Student: The target is a putative transposase: MLKAFKYRLYPTKPQVKDLERILELCRQLYNAALQERRDAYKKAKKTISACEQNNYLPEIRAEIPEYNRIHSQVLQDVIKRVDLAFKGFFRRVKARGKAGYHRFKGKGRYDSFTFPQAGTTGAKLQKDGKRVLIYGIGSVKIKLHRPLEGRVKTATIKRKVSIGTSSLSVRWNPSLCLQARRPSA

The starting binder is a nanobody: QVQLVESGGGMVQPGGSLRLSCAASGFTYILYAMSWVRRAPGKGPEWVSTISGFGRYTDYADSVKGRFTISRDNAKNTLYLQMNSLKPEDTALYYCAKSKPGGGGEYDYWGQGTQVTVSS

Predicted structure:
Amino acid sequence: MLKAFKYRLYPTKPQVKDLERILELCRQLYNAALQERRDAYKKAKKTISACEQNNYLPEIRAEIPEYNRIHSQVLQDVIKRVDLAFKGFFRRVKARGKAGYHRFKGKGRYDSFTFPQAGTTGAKLQKDGKRVLIYGIGSVKIKLHRPLEGRVKTATIKRKVSIGTSSLSVRWNPSLCLQARRPSA
Amino acid sequence: QVQLVESGGGMVQPGGSLRLSCAASGFTYILYAMSWVRRAPGKGPEWVSTISGFGRYTDYADSVKGRFTISRDNAKNTLYLQMNSLKPEDTALYYCAKSKPGGGGEYDYWGQGTQVTVSS
């Protein structure tokens, strides 16, 4: 049985920039993969699989070295999100005869990234309970308001943006959501 | 700044061949679908061919299938159109176009075009 544990992160300013860049790179990949699926289906009724798109990821990383800072699990999860959007679209078409395609993600609208197999890599809570090591970012301060229980399976870093009251300012309020399974399972 | 610069046009006899190139800059090229669009004298724009950013999907207008081949070199940020067995009706100004995400086939940038003239 999986439980969700949500904790606030306190990245440094350089770490915020890195996290924002990871989100933007994931957004661009998501939109590219979604566009390819929509065009193939609209124009030729051809279905492109997640496996086919995942097989292209090594070429993207070779051509755009900045993608190498992002763990392959995160990029594969981007493709999985596209696949799930298309499965939802087809389910609605079958049920209703017509449905809108899932939307492209505008700037700032891709606000989380996920390590589906976080237990050994990706996002690792440090022994002191005060820091989490995030792949491609480094050691980020975390506040544990409650103990983490069980073995971590997935980790999602989610951005929340707030606007200040005295002047227009945007604050980056990230959170880490861990899904963990009890050890005796 | 997005820039698309077409080249390789010219005059050719019917049955001849040309290879068009489009140099792309100012965006993350490999992630975007790219298209060729042509405009014949006195006519509106006509879609010719599209290649996906991943390069796994290509598509052609019926009028050019089997004669034209779209390709891309992502290392050089370059789009190509190999045109074989050219006909007089292929005479047009050929544009390289970058697809707009979410636009359903819309383009947000294209170049100034390269002229292809097929005549005897």

How does it sit on the target?

Tutor: It lies against a mostly helical surface. All structures and outcomes here are predicted, not measured. Numbering runs sequentially along each chain, without an antibody scheme.

In the binder's CDR1, T28 and I30 rest against target I64, with I30 also reaching E59, I60 and E63, while L31 meets target Q28 and A32. In CDR2, S52 hydrogen-bonds to target E36, F54 nestles among target residues including L29, Y56 and I60, and Y57 covers target D39, A40 and A44. This is our first template, the design to beat.

Student: What does the binder mutation S52D do?

Tutor: It is computed to be unfavorable. Serine's hydroxyl bonds to target E36, whereas aspartate would bring a second negative charge. Repulsion is a plausible cause, though the variant has no reliable pose to inspect.

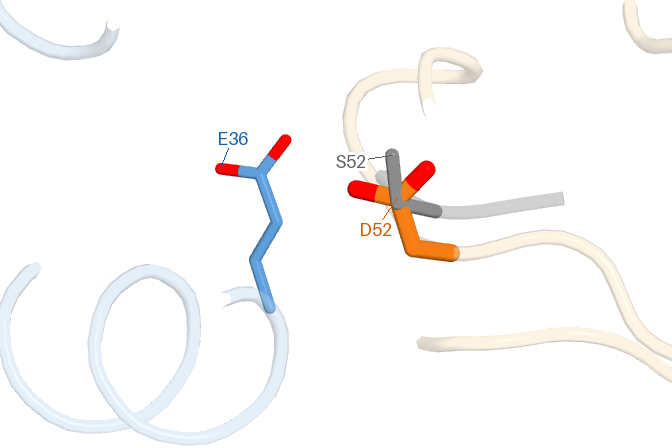
S52D beside target E36, with the old side chain gray, the new one orange and the target blue. Here and below, any dashes link polar atoms that lie close in one sampled model; some don't hold up in repeat predictions, and the text doesn't count them.

Student: And T28V?

Tutor: The predicted effect is negative. Threonine touches target I64, and valine swaps its hydroxyl for a methyl group. The model cannot place this variant with confidence, so the contacts leave the loss unexplained.

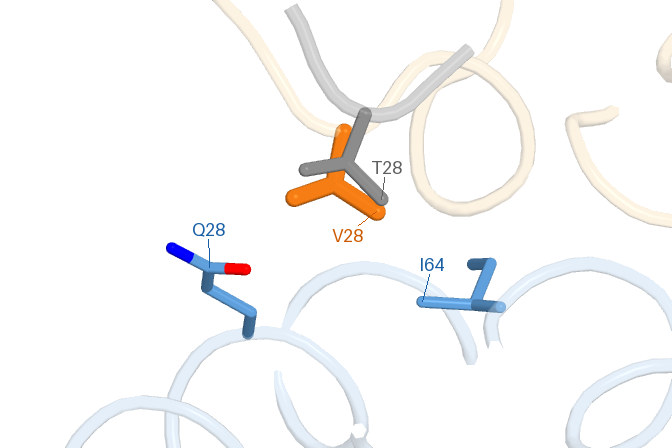
T28V with target Q28 and I64.

Student: How does Y57R fare?

Tutor: It is computed to be neutral. Arginine gives up tyrosine's contacts with target D39, A40 and A44 and leans on I48, but its positive charge lies near target K46. Gains and costs may cancel.

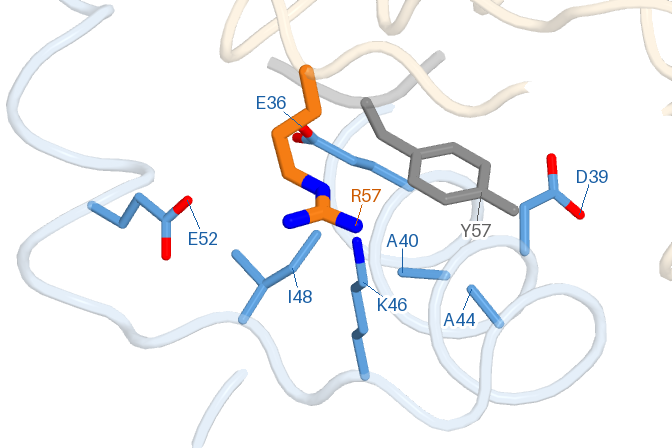
Y57R among target D39, A40, A44, K46 and I48.

Student: What about L31K?

Tutor: That variant is less likely to bind, by the model. Leucine lies against target Q28 and A32, and no dependable pose emerges with lysine. A charge is probably hard to accommodate on this partly nonpolar patch.

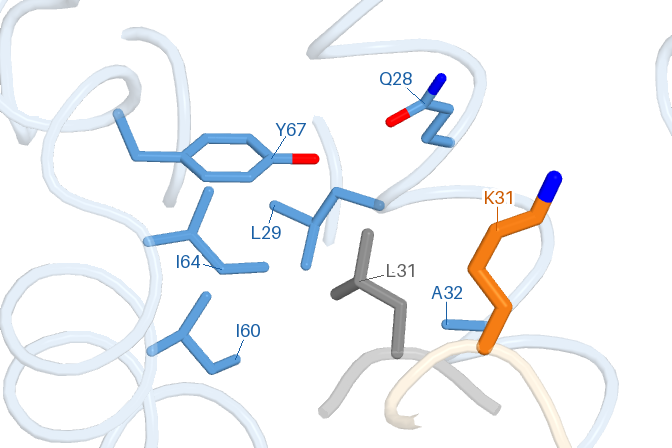
L31K with target Q28, A32 and their neighbors.

Student: What happens with T28I?

Tutor: The predicted effect is negligible. Isoleucine touches target I64 as threonine does, and binder Y57 picks up target I48. The hydroxyl therefore seems dispensable, so its loss alone cannot explain the valine result.

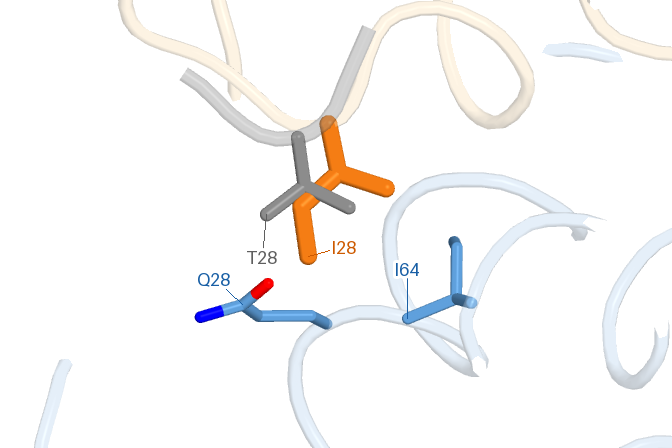
T28I with target Q28 and I64.

Student: And T50E?

Tutor: It is computed to be neutral, so the starting design remains the template. Threonine only grazes target K43. Glutamate forms a salt bridge with it but also approaches the negative target D39, which may offset the attraction.

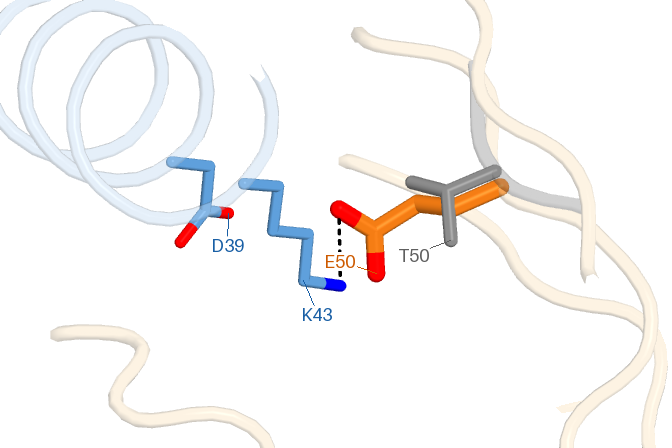
T50E with target D39 and K43.

Student: What does P101Q do in CDR3?

Tutor: The predicted effect is strongly positive, and this variant becomes the template. Proline only brushes target Q35 and F104. Glutamine fits against both, reaches target N31 and hydrogen-bonds to Q35. The backbone of binder A33 also gains a bond to Q35, so holding that target amide from two loops probably explains the gain.

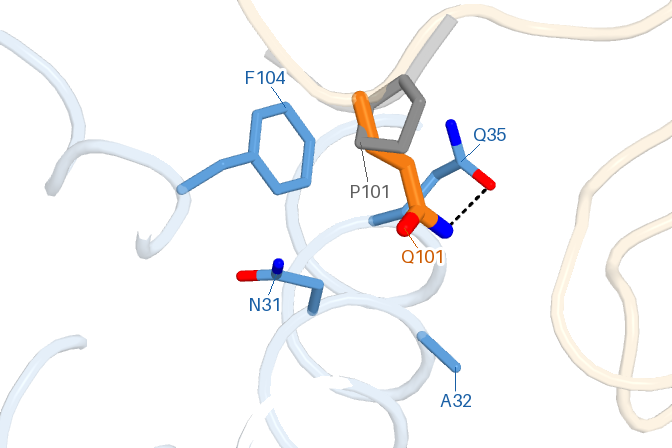
P101Q with target N31, A32, Q35 and F104.

Student: And Y57N on that template?

Tutor: It is computed to be favorable, and joins P101Q in the template. Tyrosine's ring lies on target D39 and A40, while asparagine meets target E36 and I48 and hydrogen-bonds to K46. A neutral amide plausibly suits that lysine better than arginine does. Binder W47 and T50 also settle against target K43.

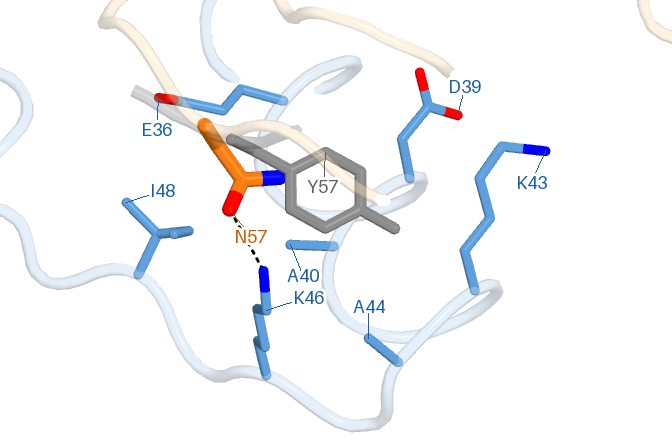
Y57N among target E36, D39, A40, K46 and I48.

Student: How about Q101F?

Tutor: By the model, it is far less likely to bind. Phenylalanine contacts target N31, A32 and F104 but cannot make glutamine's hydrogen bond to Q35, and binder A33 loses its hold on Q35 too. Packing apparently cannot replace those polar links, so Q101 stays.

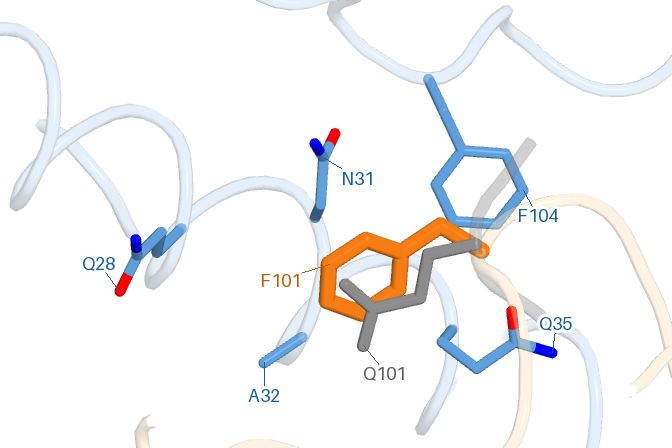
Q101F with target N31, A32, Q35 and F104.

Student: What does L31W give?

Tutor: A strongly negative predicted effect. In this template, leucine touches target Q28, A32 and I64. Tryptophan keeps those, adds target L29, I60 and Y67, and hydrogen-bonds to Q28. Yet despite further new bonds elsewhere, binder A33 loses target Q35 and binder T50 loses target K43. The bulky ring may shift the binder away from more valuable contacts.

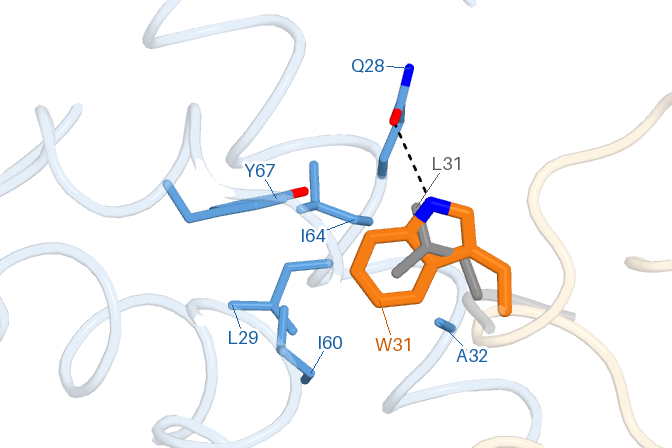
L31W among target Q28, L29, A32, I60, I64 and Y67.

Student: And S99Y?

Tutor: It is computed to be highly unfavorable. Serine skims target Q35 and D39, and tyrosine makes equally faint contact with D39 and K43. Again binder A33 and T50 lose their partners, suggesting that the larger side chain disturbs the fit and offers little in return.

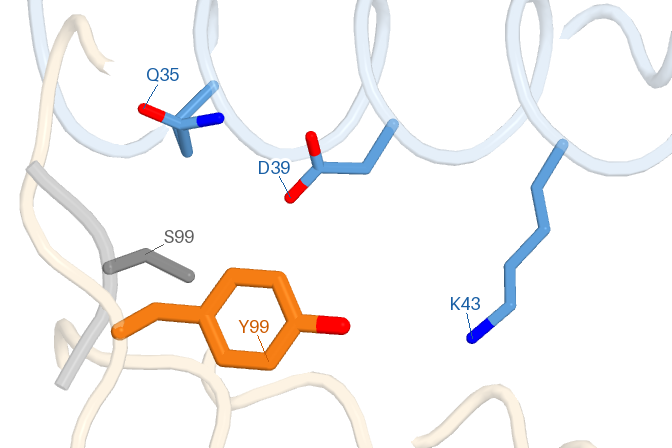
S99Y with target Q35, D39 and K43.

Student: What about G55V?

Tutor: This variant is more likely to bind, by the model, and becomes the template. Glycine hardly reaches target E36 and Y56. Valine sits against both, plus target I48 and Q53, and the backbones of binder residues 53 to 55 all gain hydrogen bonds to E36. Filling this space and surrounding the carboxylate seem to outweigh some packing lost by binder L31 and F54.

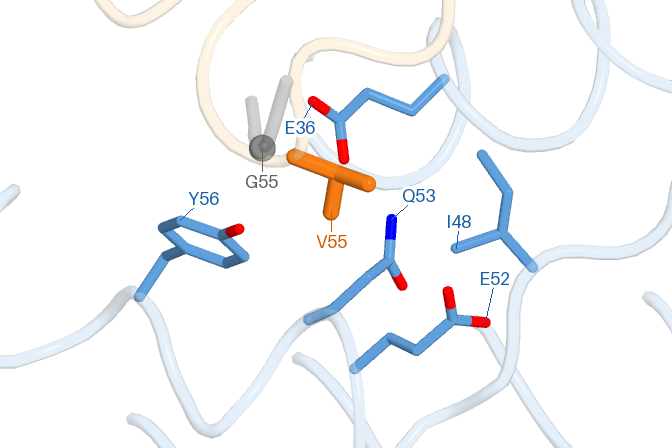
G55V with target E36, I48, E52, Q53 and Y56.

Student: How does the binder's A33T compare?

Tutor: It is computed to be neutral, so alanine stays. Threonine preserves the backbone bond to target Q35 and adds a hydrogen bond to target D39, while binder T50 loses target K43. That may be an even trade.

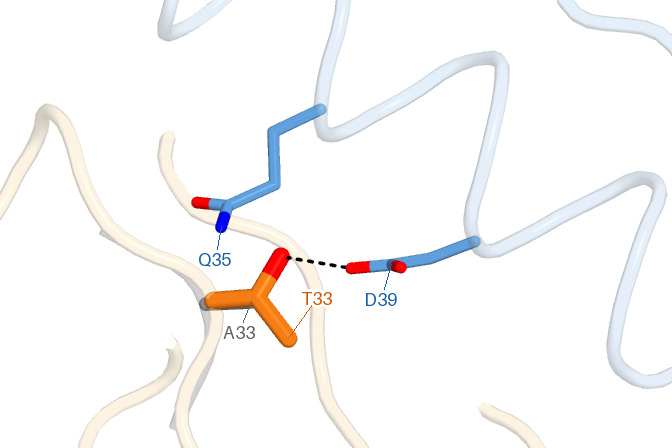
A33T with target Q35 and D39.

Student: And Y32F?

Tutor: The predicted effect is negligible, and the template stands. Either ring makes only glancing contact with target Q35, so the hydroxyl appears to contribute little.

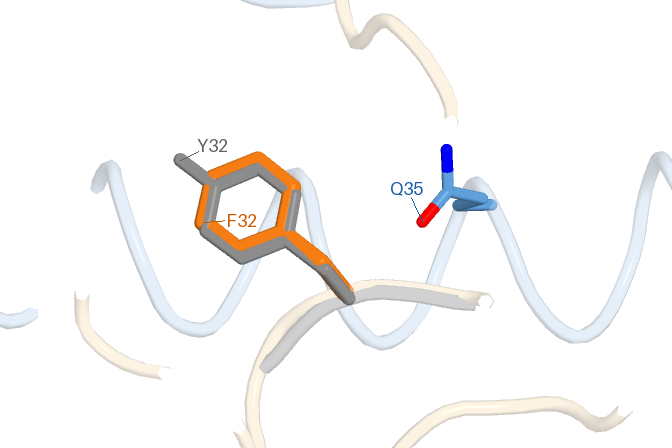
Y32F beside target Q35.

Student: What does G103D do?

Tutor: It leaves the design about as likely to bind, by the model, and is not kept. Glycine has no consistent partner, and aspartate only brushes target R103, probably too loosely for the opposite charges to help.

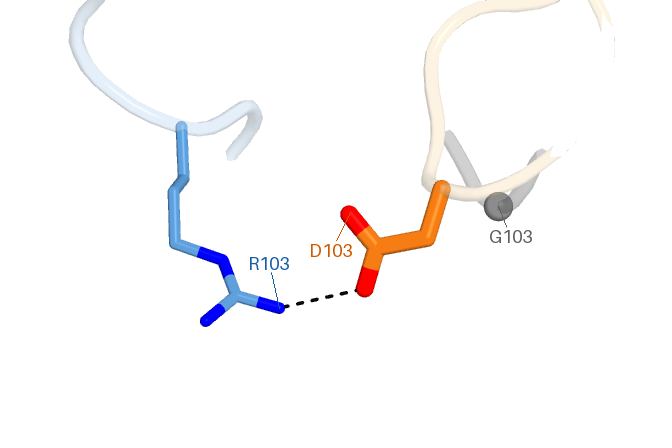
G103D beside target R103.

Student: And I30L?

Tutor: It is computed to be neutral, so isoleucine stays. Leucine retains target I60, E63 and I64 but drops E59, while binder F54 regains target L29. Either branched hydrophobic side chain seems to serve.

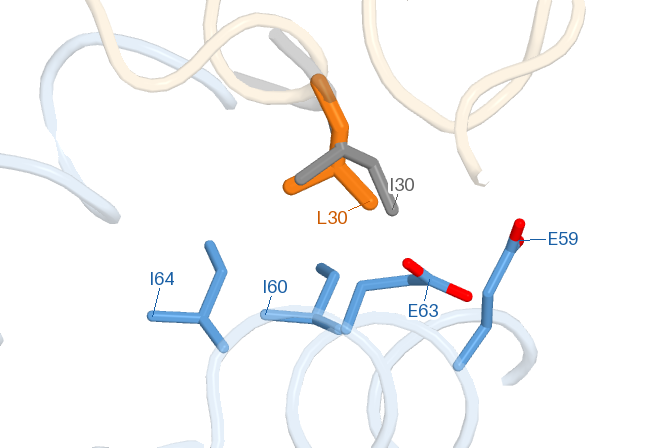
I30L with target E59, I60, E63 and I64.

Student: Which design comes out best overall?

Tutor: The one with Y57N+G55V+P101Q, which the model places confidently and finds far more likely to bind than the start: QVQLVESGGGMVQPGGSLRLSCAASGFTYILYAMSWVRRAPGKGPEWVSTISGFVRNTDYADSVKGRFTISRDNAKNTLYLQMNSLKPEDTALYYCAKSKQGGGGEYDYWGQGTQVTVSS

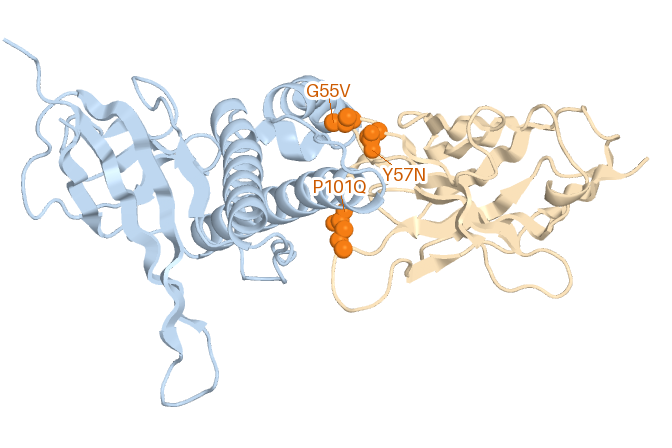
The final complex, with the target pale blue, the binder pale orange and the side chains of V55, N57 and Q101 as orange spheres.

Student: So what does this target want from a binder?

Tutor: The predictions favor hydrogen bonds to target Q35 and E36, surrounded by close packing. Binder Q101 and the A33 and K100 backbones hold Q35, while S52 and the backbone from 53 to 55 hold E36. Around them, the favored binder has medium hydrophobic side chains at 30 and 31, the ring of F54, a compact nonpolar valine at 55, and a small neutral amide at 57 facing target K46.

The predictions disfavor aspartate at binder position 52, lysine at 31 and valine at 28. Above all, they argue against large aromatics at 31, 99 and 101, each of which costs binder A33 its bond to target Q35.